Fitting a nanobody to a hemerythrin-like protein

A glutamate sits on a helix of our target, a hemerythrin-like domain-containing protein from Sphingomonas, placing a negative charge beside a largely nonpolar patch. That patch, two loops and a nearby glutamine make up the site for a 121-residue nanobody. Every structure and binding effect here is computed, not measured.

Target: MKIRPHSGTVLSIAATREHAGMDEDVIRLVADHQQLGDLCDLLETCADELPCIPSQKLVERICSTLEELYATNTVGPPPYPALSELYDATNSLETVLLKQIQLRHLADTMHAQDLVDALRGLLVPHEPRSPDALGYMLRCFFDGCRKAMDCEELAILALSRHQLSAKARSTLINSLRERTQPSRRR

Starting nanobody: EVQLVESGGRLVRTGGSLRLSCAASGFTFSTSYTGWFRQAPGKEREVVAAIYDDGSYTWHADFVKGRFTISRDNAKNTVYLQMNSLKPEDTAVYYCAALIEVDGFIRYDYWGQGTQVTVSS

This is the structural model for those sequences.
Amino acid sequence: MKIRPHSGTVLSIAATREHAGMDEDVIRLVADHQQLGDLCDLLETCADELPCIPSQKLVERICSTLEELYATNTVGPPPYPALSELYDATNSLETVLLKQIQLRHLADTMHAQDLVDALRGLLVPHEPRSPDALGYMLRCFFDGCRKAMDCEELAILALSRHQLSAKARSTLINSLRERTQPSRRR
Amino acid sequence: EVQLVESGGRLVRTGGSLRLSCAASGFTFSTSYTGWFRQAPGKEREVVAAIYDDGSYTWHADFVKGRFTISRDNAKNTVYLQMNSLKPEDTAVYYCAALIEVDGFIRYDYWGQGTQVTVSS
């Protein structure tokens, strides 16, 4: 099972020019959130299965995915350049909210390393971690990630009403609807 | 029926070498996480070394690192432990175990009866 399929080059969609950068960033952000959501679902399964531990292969798959998603030492252009301008806009309450959501994502990076360490430690019995403690770590992480994704998508919808095509807006709404349904949280 | 049969345990002198073998039957060995464990009298069982189903990754406990090497031969359904530079504290019953995953989670474990390794001074 592959966590990160590479689709290649499904770009250059000729939306209207005034929406092209924002629409592309929204489409990519939703795709990245779907990948993170799939990881959250897998982490939830791990928490639900405790005290049965994940296999070595599953642990390494999860840890490799976490390390790829939360690599903090890589510096480059922002992944969502048009959305970054929305996040960096000055002097409005809504842009302060978006900045706080970005800071939550940064804090999630620090927690991701703690989770990697705990998961890799499952196969080293000299310092066993209790199933309850690991379950708490797992649930805090995936609940936090889901809430952060929901908050970010809601904020983009609220602040970019005139800058998104109807198609990109619908993509965000569908993403939120699929993630925030109460039956999915159980 | 599922069987794991260890062999090769014996008395050796300090500094000696020994190779343990574990033959598996009755389950799909090539998809099992397999390892060597040991238990000295009055102590809890501890993991010595482990190996992925395809042999691509191995893990060794710090107390045996550089001295013991786990390997496997899936064509022979066998896992090995090469033990070098043996010390008296390595004296224990050595067990082969296979941890069986179902849907990515360890659900079953099978254990051999063990083979005694004794290291004399």

Numbering is sequential along each chain, with no antibody scheme. The binder's CDR3 loop pairs its backbone with target I53 and S55, lays F105 on the patch, and reaches the glutamate, E49, with R107. Its CDR2 loop meets target Q56 and V124. Each step mutates the parent, meaning the best design so far.

Step 1 is I106M/R107Q. Binder I106 rests against target I53 and S55, with a backbone hydrogen bond to I53, and R107 forms a salt bridge with E49. The predicted effect on binding is negative. The variant has no dependable placement on the target. Glutamine cannot replace arginine's charge, a plausible cost, though the methionine may also contribute.

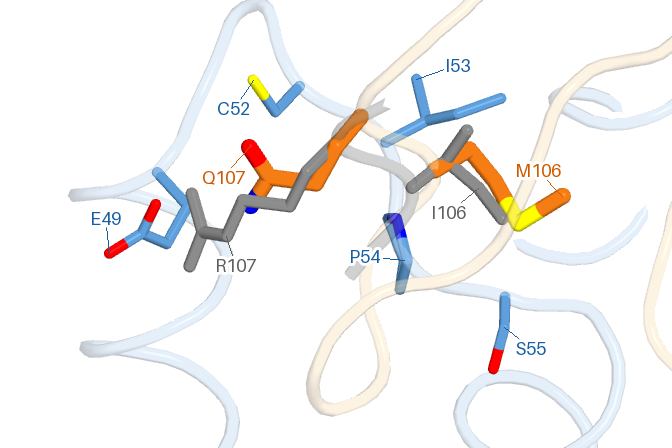
I106M/R107Q near target E49, I53 and S55, with old side chains in gray, new ones in orange and target residues in blue. The close-ups each come from a single predicted structure, whose polar contacts are dashed; the description keeps to bonds found in a majority of the models.

Step 2 applies Y52S/I106L to the starting design, where binder Y52 leans on target Q56 and I106 on I53 and S55. Predicted affinity goes up, and this becomes the parent. Leucine keeps isoleucine's contacts. Binder S52 and S56 now hydrogen-bond to Q56 and Y57 reaches target L123, while binder E101 lets go of S55. Removing a bulky ring may let CDR2 settle around the glutamine, but neither mutation is tested alone.

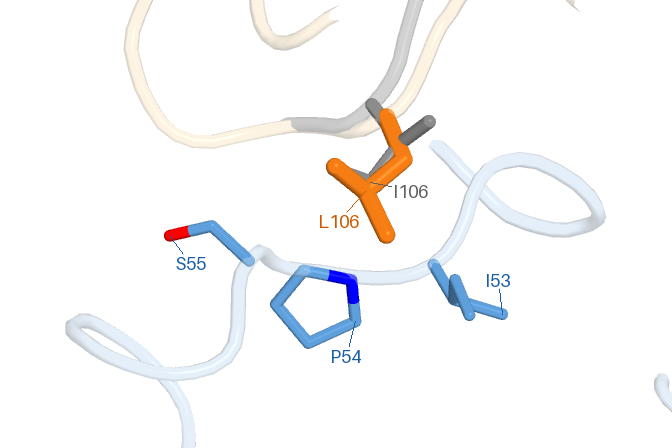
I106L beside target I53, P54 and S55.

Step 3 is W59F/G104L. Binder W59 covers target V124, P125 and H126, and the backbone of G104 hydrogen-bonds to S55. This binder is predicted to be a far weaker hit than the parent. Its binding position is unresolved. A smaller ring could cover less of the loop, and leucine could crowd a close backbone approach that glycine allows.

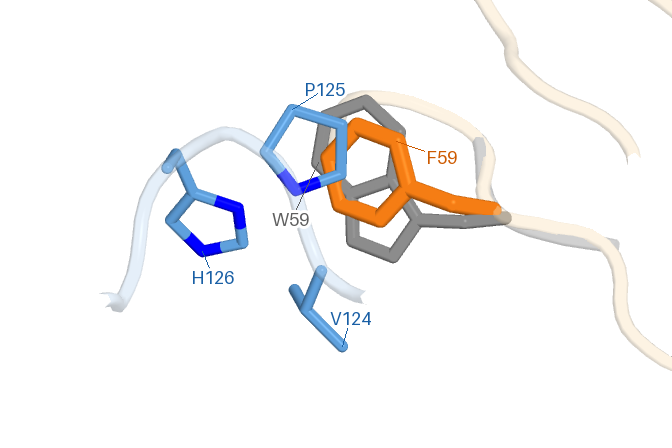
W59F laid onto the parent's pose, with target V124, P125 and H126.

Step 4, T34M/I100V, changes CDR1 and CDR3 residues that have no lasting contact with the target. When you put these into the binder, computed affinity falls sharply. No convincing complex emerges, and the contacts do not explain why. These residues might support the shape of the binder's own loops.

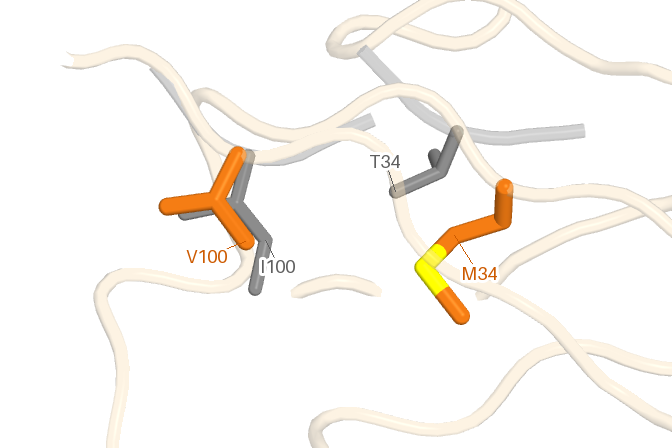
T34M/I100V, with no target residue near enough to draw.

Step 5 is A50D/S52G. Binder A50 touches target P125, and S52 hydrogen-bonds to Q56. The modelled effect on binding is about neutral, so the parent stays. D50 keeps the P125 contact and adds a hydrogen bond to target H126, while G52 only grazes Q56. Neighboring contacts also shuffle, and the gains and losses may simply cancel.

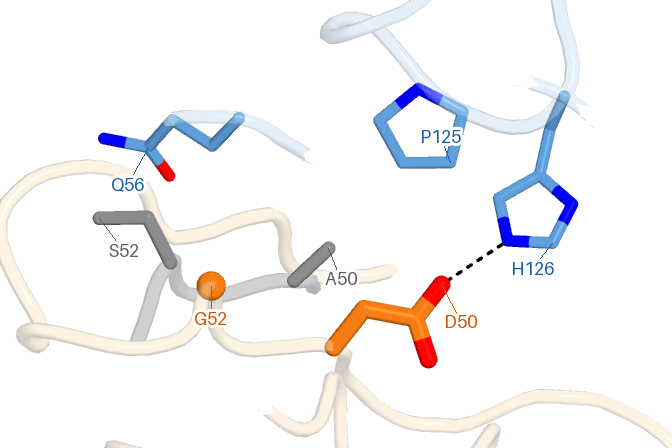
A50D/S52G with target Q56, P125 and H126.

Step 6 is D53E/Y57R/F105Y. Binder D53 brushes target Q56, Y57 lies against Q56 and L123, and F105 nestles among T45, C46, E49, P54 and L58. Predicted affinity goes far down. The variant cannot be placed reliably. Tyrosine's hydroxyl may be awkward to bury in the patch, and arginine may be a poor substitute for a ring against L123.

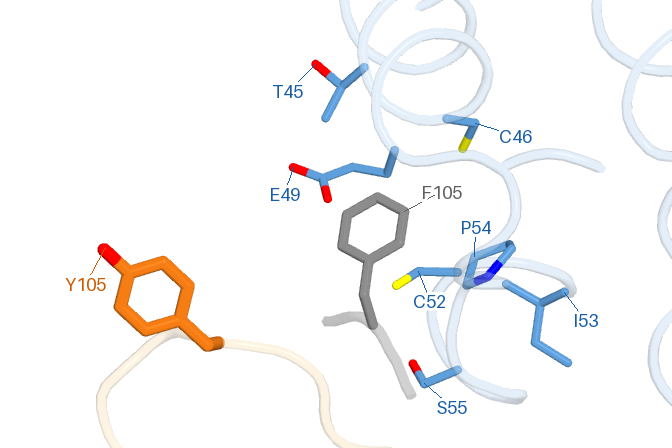
F105Y laid onto the parent's pose, near target T45, C46, E49 and P54.

Step 7 is A50K/S52G/L106W, replacing the binder residues that meet target P125, Q56 and the I53 to S55 stretch, respectively. The result is a far weaker predicted hit than the parent. There is no trustworthy pose to inspect. Since S52G is tolerated alongside A50D, suspicion falls on the long lysine or the bulky tryptophan.

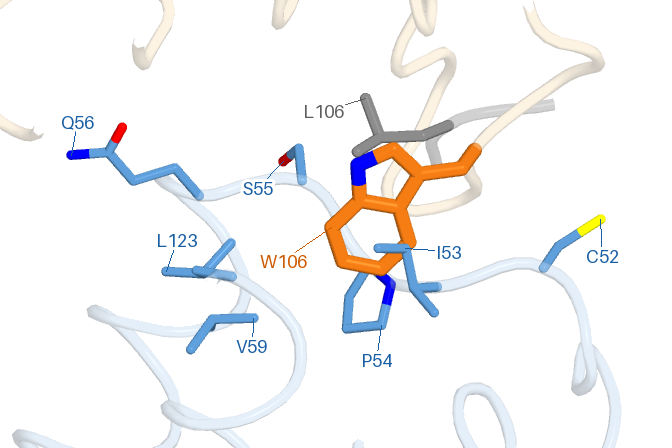
L106W laid onto the parent's pose, near target I53, P54, S55 and Q56.

Step 8 is S52T/D53E/S56D. Both binder serines hydrogen-bond to target Q56, which D53 only skims. With these in the binder, expected affinity roughly holds, and the parent is kept. T52 retains the hydrogen bond and touches target L123, E53 gains hydrogen bonds to Q56, and D56 nearly loses contact. The glutamine's amide both donates and accepts hydrogen bonds, which may let it trade partners.

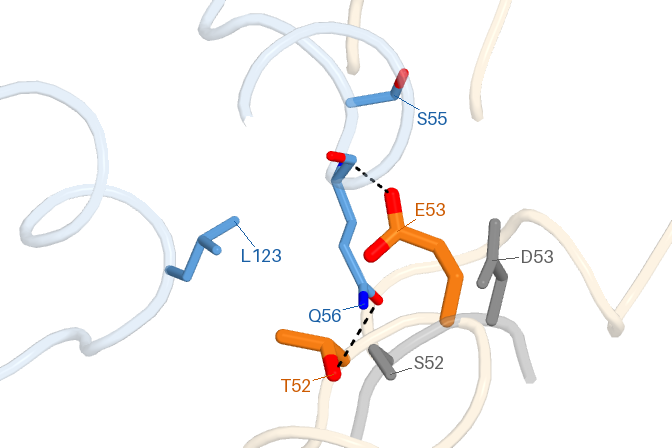
D53E and S52T with target S55, Q56 and L123.

Step 9 is F105R/L106W/R107S, covering the binder's ring on the patch, its leucine against target I53 and its salt bridge to E49. The computed effect on binding is strongly negative. No clear binding arrangement remains. Putting a charge on the patch, enlarging its neighbor and removing the salt bridge could each hurt.

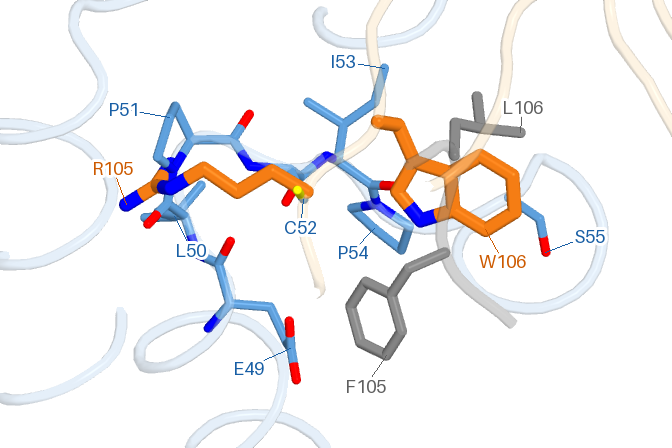
F105R and L106W laid onto the parent's pose, with target E49 through S55.

Step 10 is Y57N/W59Q. Binder Y57 contacts target Q56 and L123, and W59 spans V124 to H126. Predicted affinity goes down. The nanobody shifts, with N57 touching only Q56 and Q59 only V124, and binder Y33 and S56 lose hydrogen bonds. Small amides probably cover this nonpolar stretch less well than broad aromatic rings.

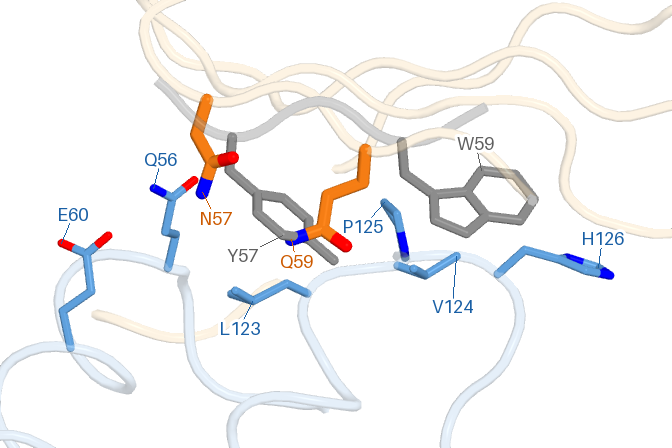
Y57N/W59Q with target Q56 and L123 through H126.

Step 11 is D53S/L99K/D103N. Binder D53 makes glancing contact with target Q56, while L99 and D103 in CDR3 have no steady target partner. This binder is predicted to be a far stronger hit, and it becomes the parent. S53 sits against Q56, and the backbones of binder S53 and D54 both hydrogen-bond to it, although D54 now lies near the like charge of target E60. K99 and N103 still make no steady contact. A closer fit around Q56 may explain the gain, but a change in CDR3 shape or the more positive overall charge could share in it.

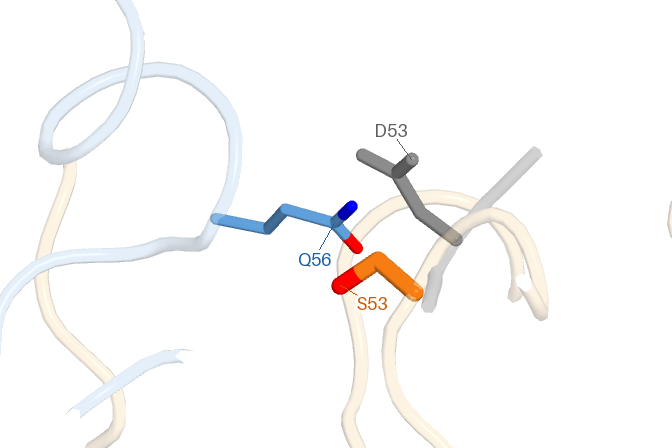
D53S beside target Q56.

Step 12 is F105K/L106Y. In this parent, F105 touches target I53 as well as its earlier partners, and L106 lies along I53 and S55. When you make these mutations, modelled affinity falls steeply. The variant finds no well-defined position. As in step 9, a charge at 105 comes with a large ring at 106, and either could disrupt the fit of CDR3.

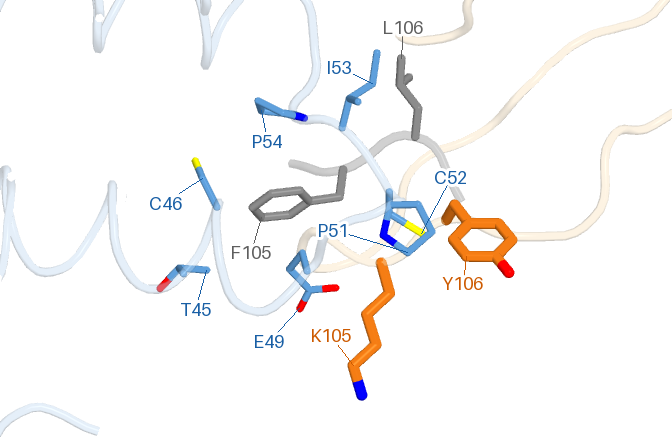
F105K/L106Y laid onto the parent's pose, near target T45, C46, E49, I53 and P54.

Step 13, S52D/S53W, replaces binder serines that hydrogen-bond to target Q56. The predicted effect on binding is strongly negative. The complex is too uncertain to read contacts from. Added charge and bulk may keep CDR2 from closing around the glutamine.

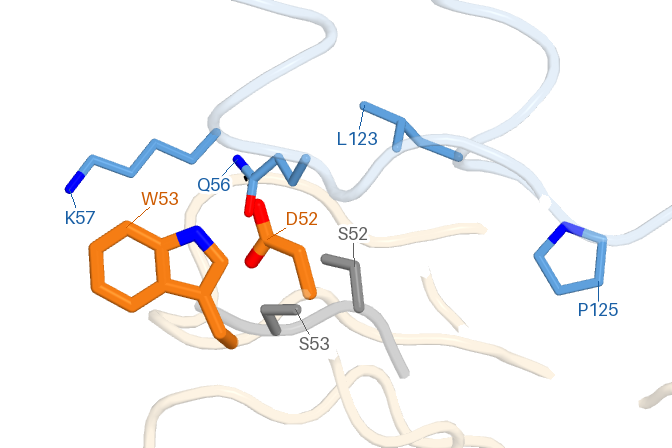
S52D/S53W with target Q56, K57, L123 and P125.

Step 14 is I51W/L106V. Binder I51 scarcely reaches target P125, and L106 contacts I53 and S55. Predicted affinity goes down a long way. W51 has no stable target contact, and V106 keeps its hold on I53 but loses S55, which binder E101 now touches. That modest change hardly explains so large a drop, so tryptophan may be disturbing the nanobody's own structure.

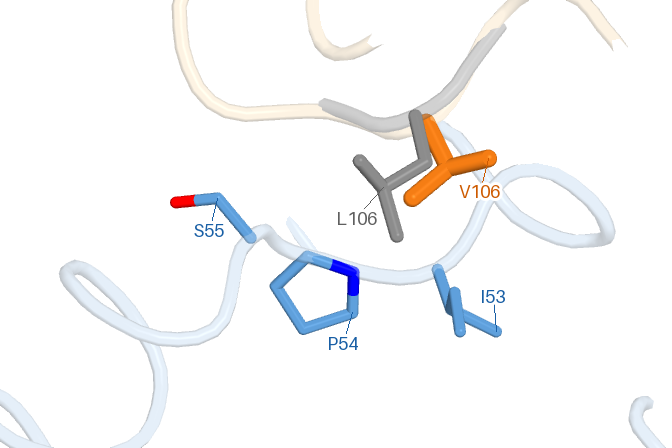
L106V beside target I53, P54 and S55.

Step 15 is S52H/Y57I. Binder S52 hydrogen-bonds to target Q56, and Y57 now rests on L123 and V124. The variant is a far weaker predicted hit than the parent. H52 touches Q56 and hydrogen-bonds to the backbone of L123, but I57 merely brushes Q56, and binder D54 loses its backbone bond to that glutamine. A ring at 52 may prop the loop away, while isoleucine seems to lack tyrosine's reach.

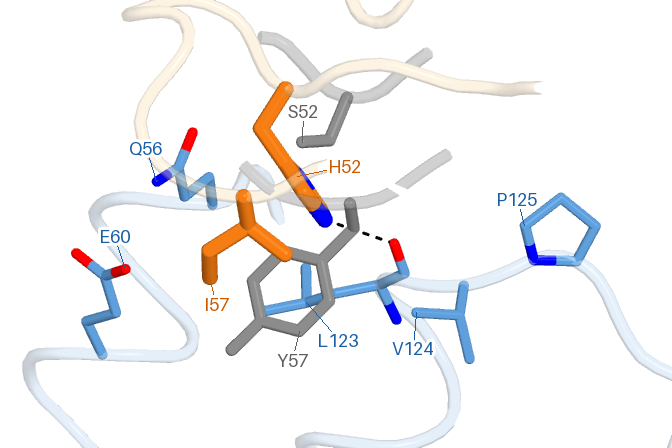
S52H/Y57I with target Q56, E60, L123 and V124.

The best design comes from step 11 and carries Y52S/D53S/L99K/D103N/I106L. It is predicted to bind far better than the start, with moderate confidence in the modelled interface.

Final nanobody: EVQLVESGGRLVRTGGSLRLSCAASGFTFSTSYTGWFRQAPGKEREVVAAISSDGSYTWHADFVKGRFTISRDNAKNTVYLQMNSLKPEDTAVYYCAAKIEVNGFLRYDYWGQGTQVTVSS

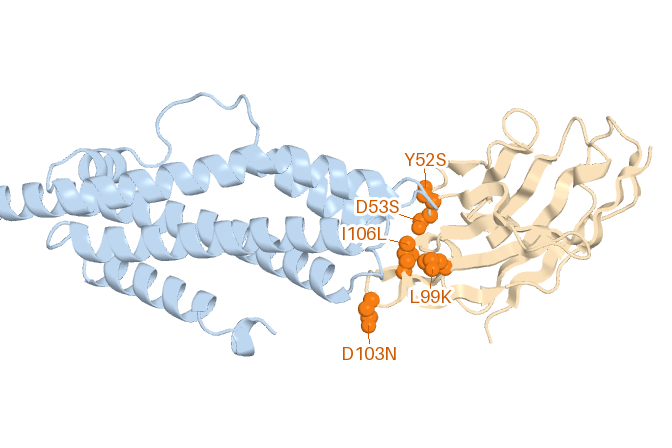
The whole final complex, with the target in pale blue, the binder in pale orange and side chains that differ from the start as orange spheres.

What does this target want? Mutations always come in groups here, so preferences at single positions are inferences. In CDR3, the predictions favor glycine at 104 for backbone bonding to target S55, phenylalanine at 105 on the patch around C46, P54 and L58, a medium aliphatic residue such as leucine at 106 against I53, and arginine at 107 facing E49. In CDR2, they favor small polar residues at 52, 53 and 56, letting side chains and backbone surround target Q56, and large aromatics at 57 and 59 over L123 to H126.

The predictions argue against a positive charge at binder position 105, large rings at 52, 53 or 106, and giving up the aromatics or the salt bridge. They also call for care at positions with little or no target contact, since mutations there accompany both a large predicted gain and large predicted losses.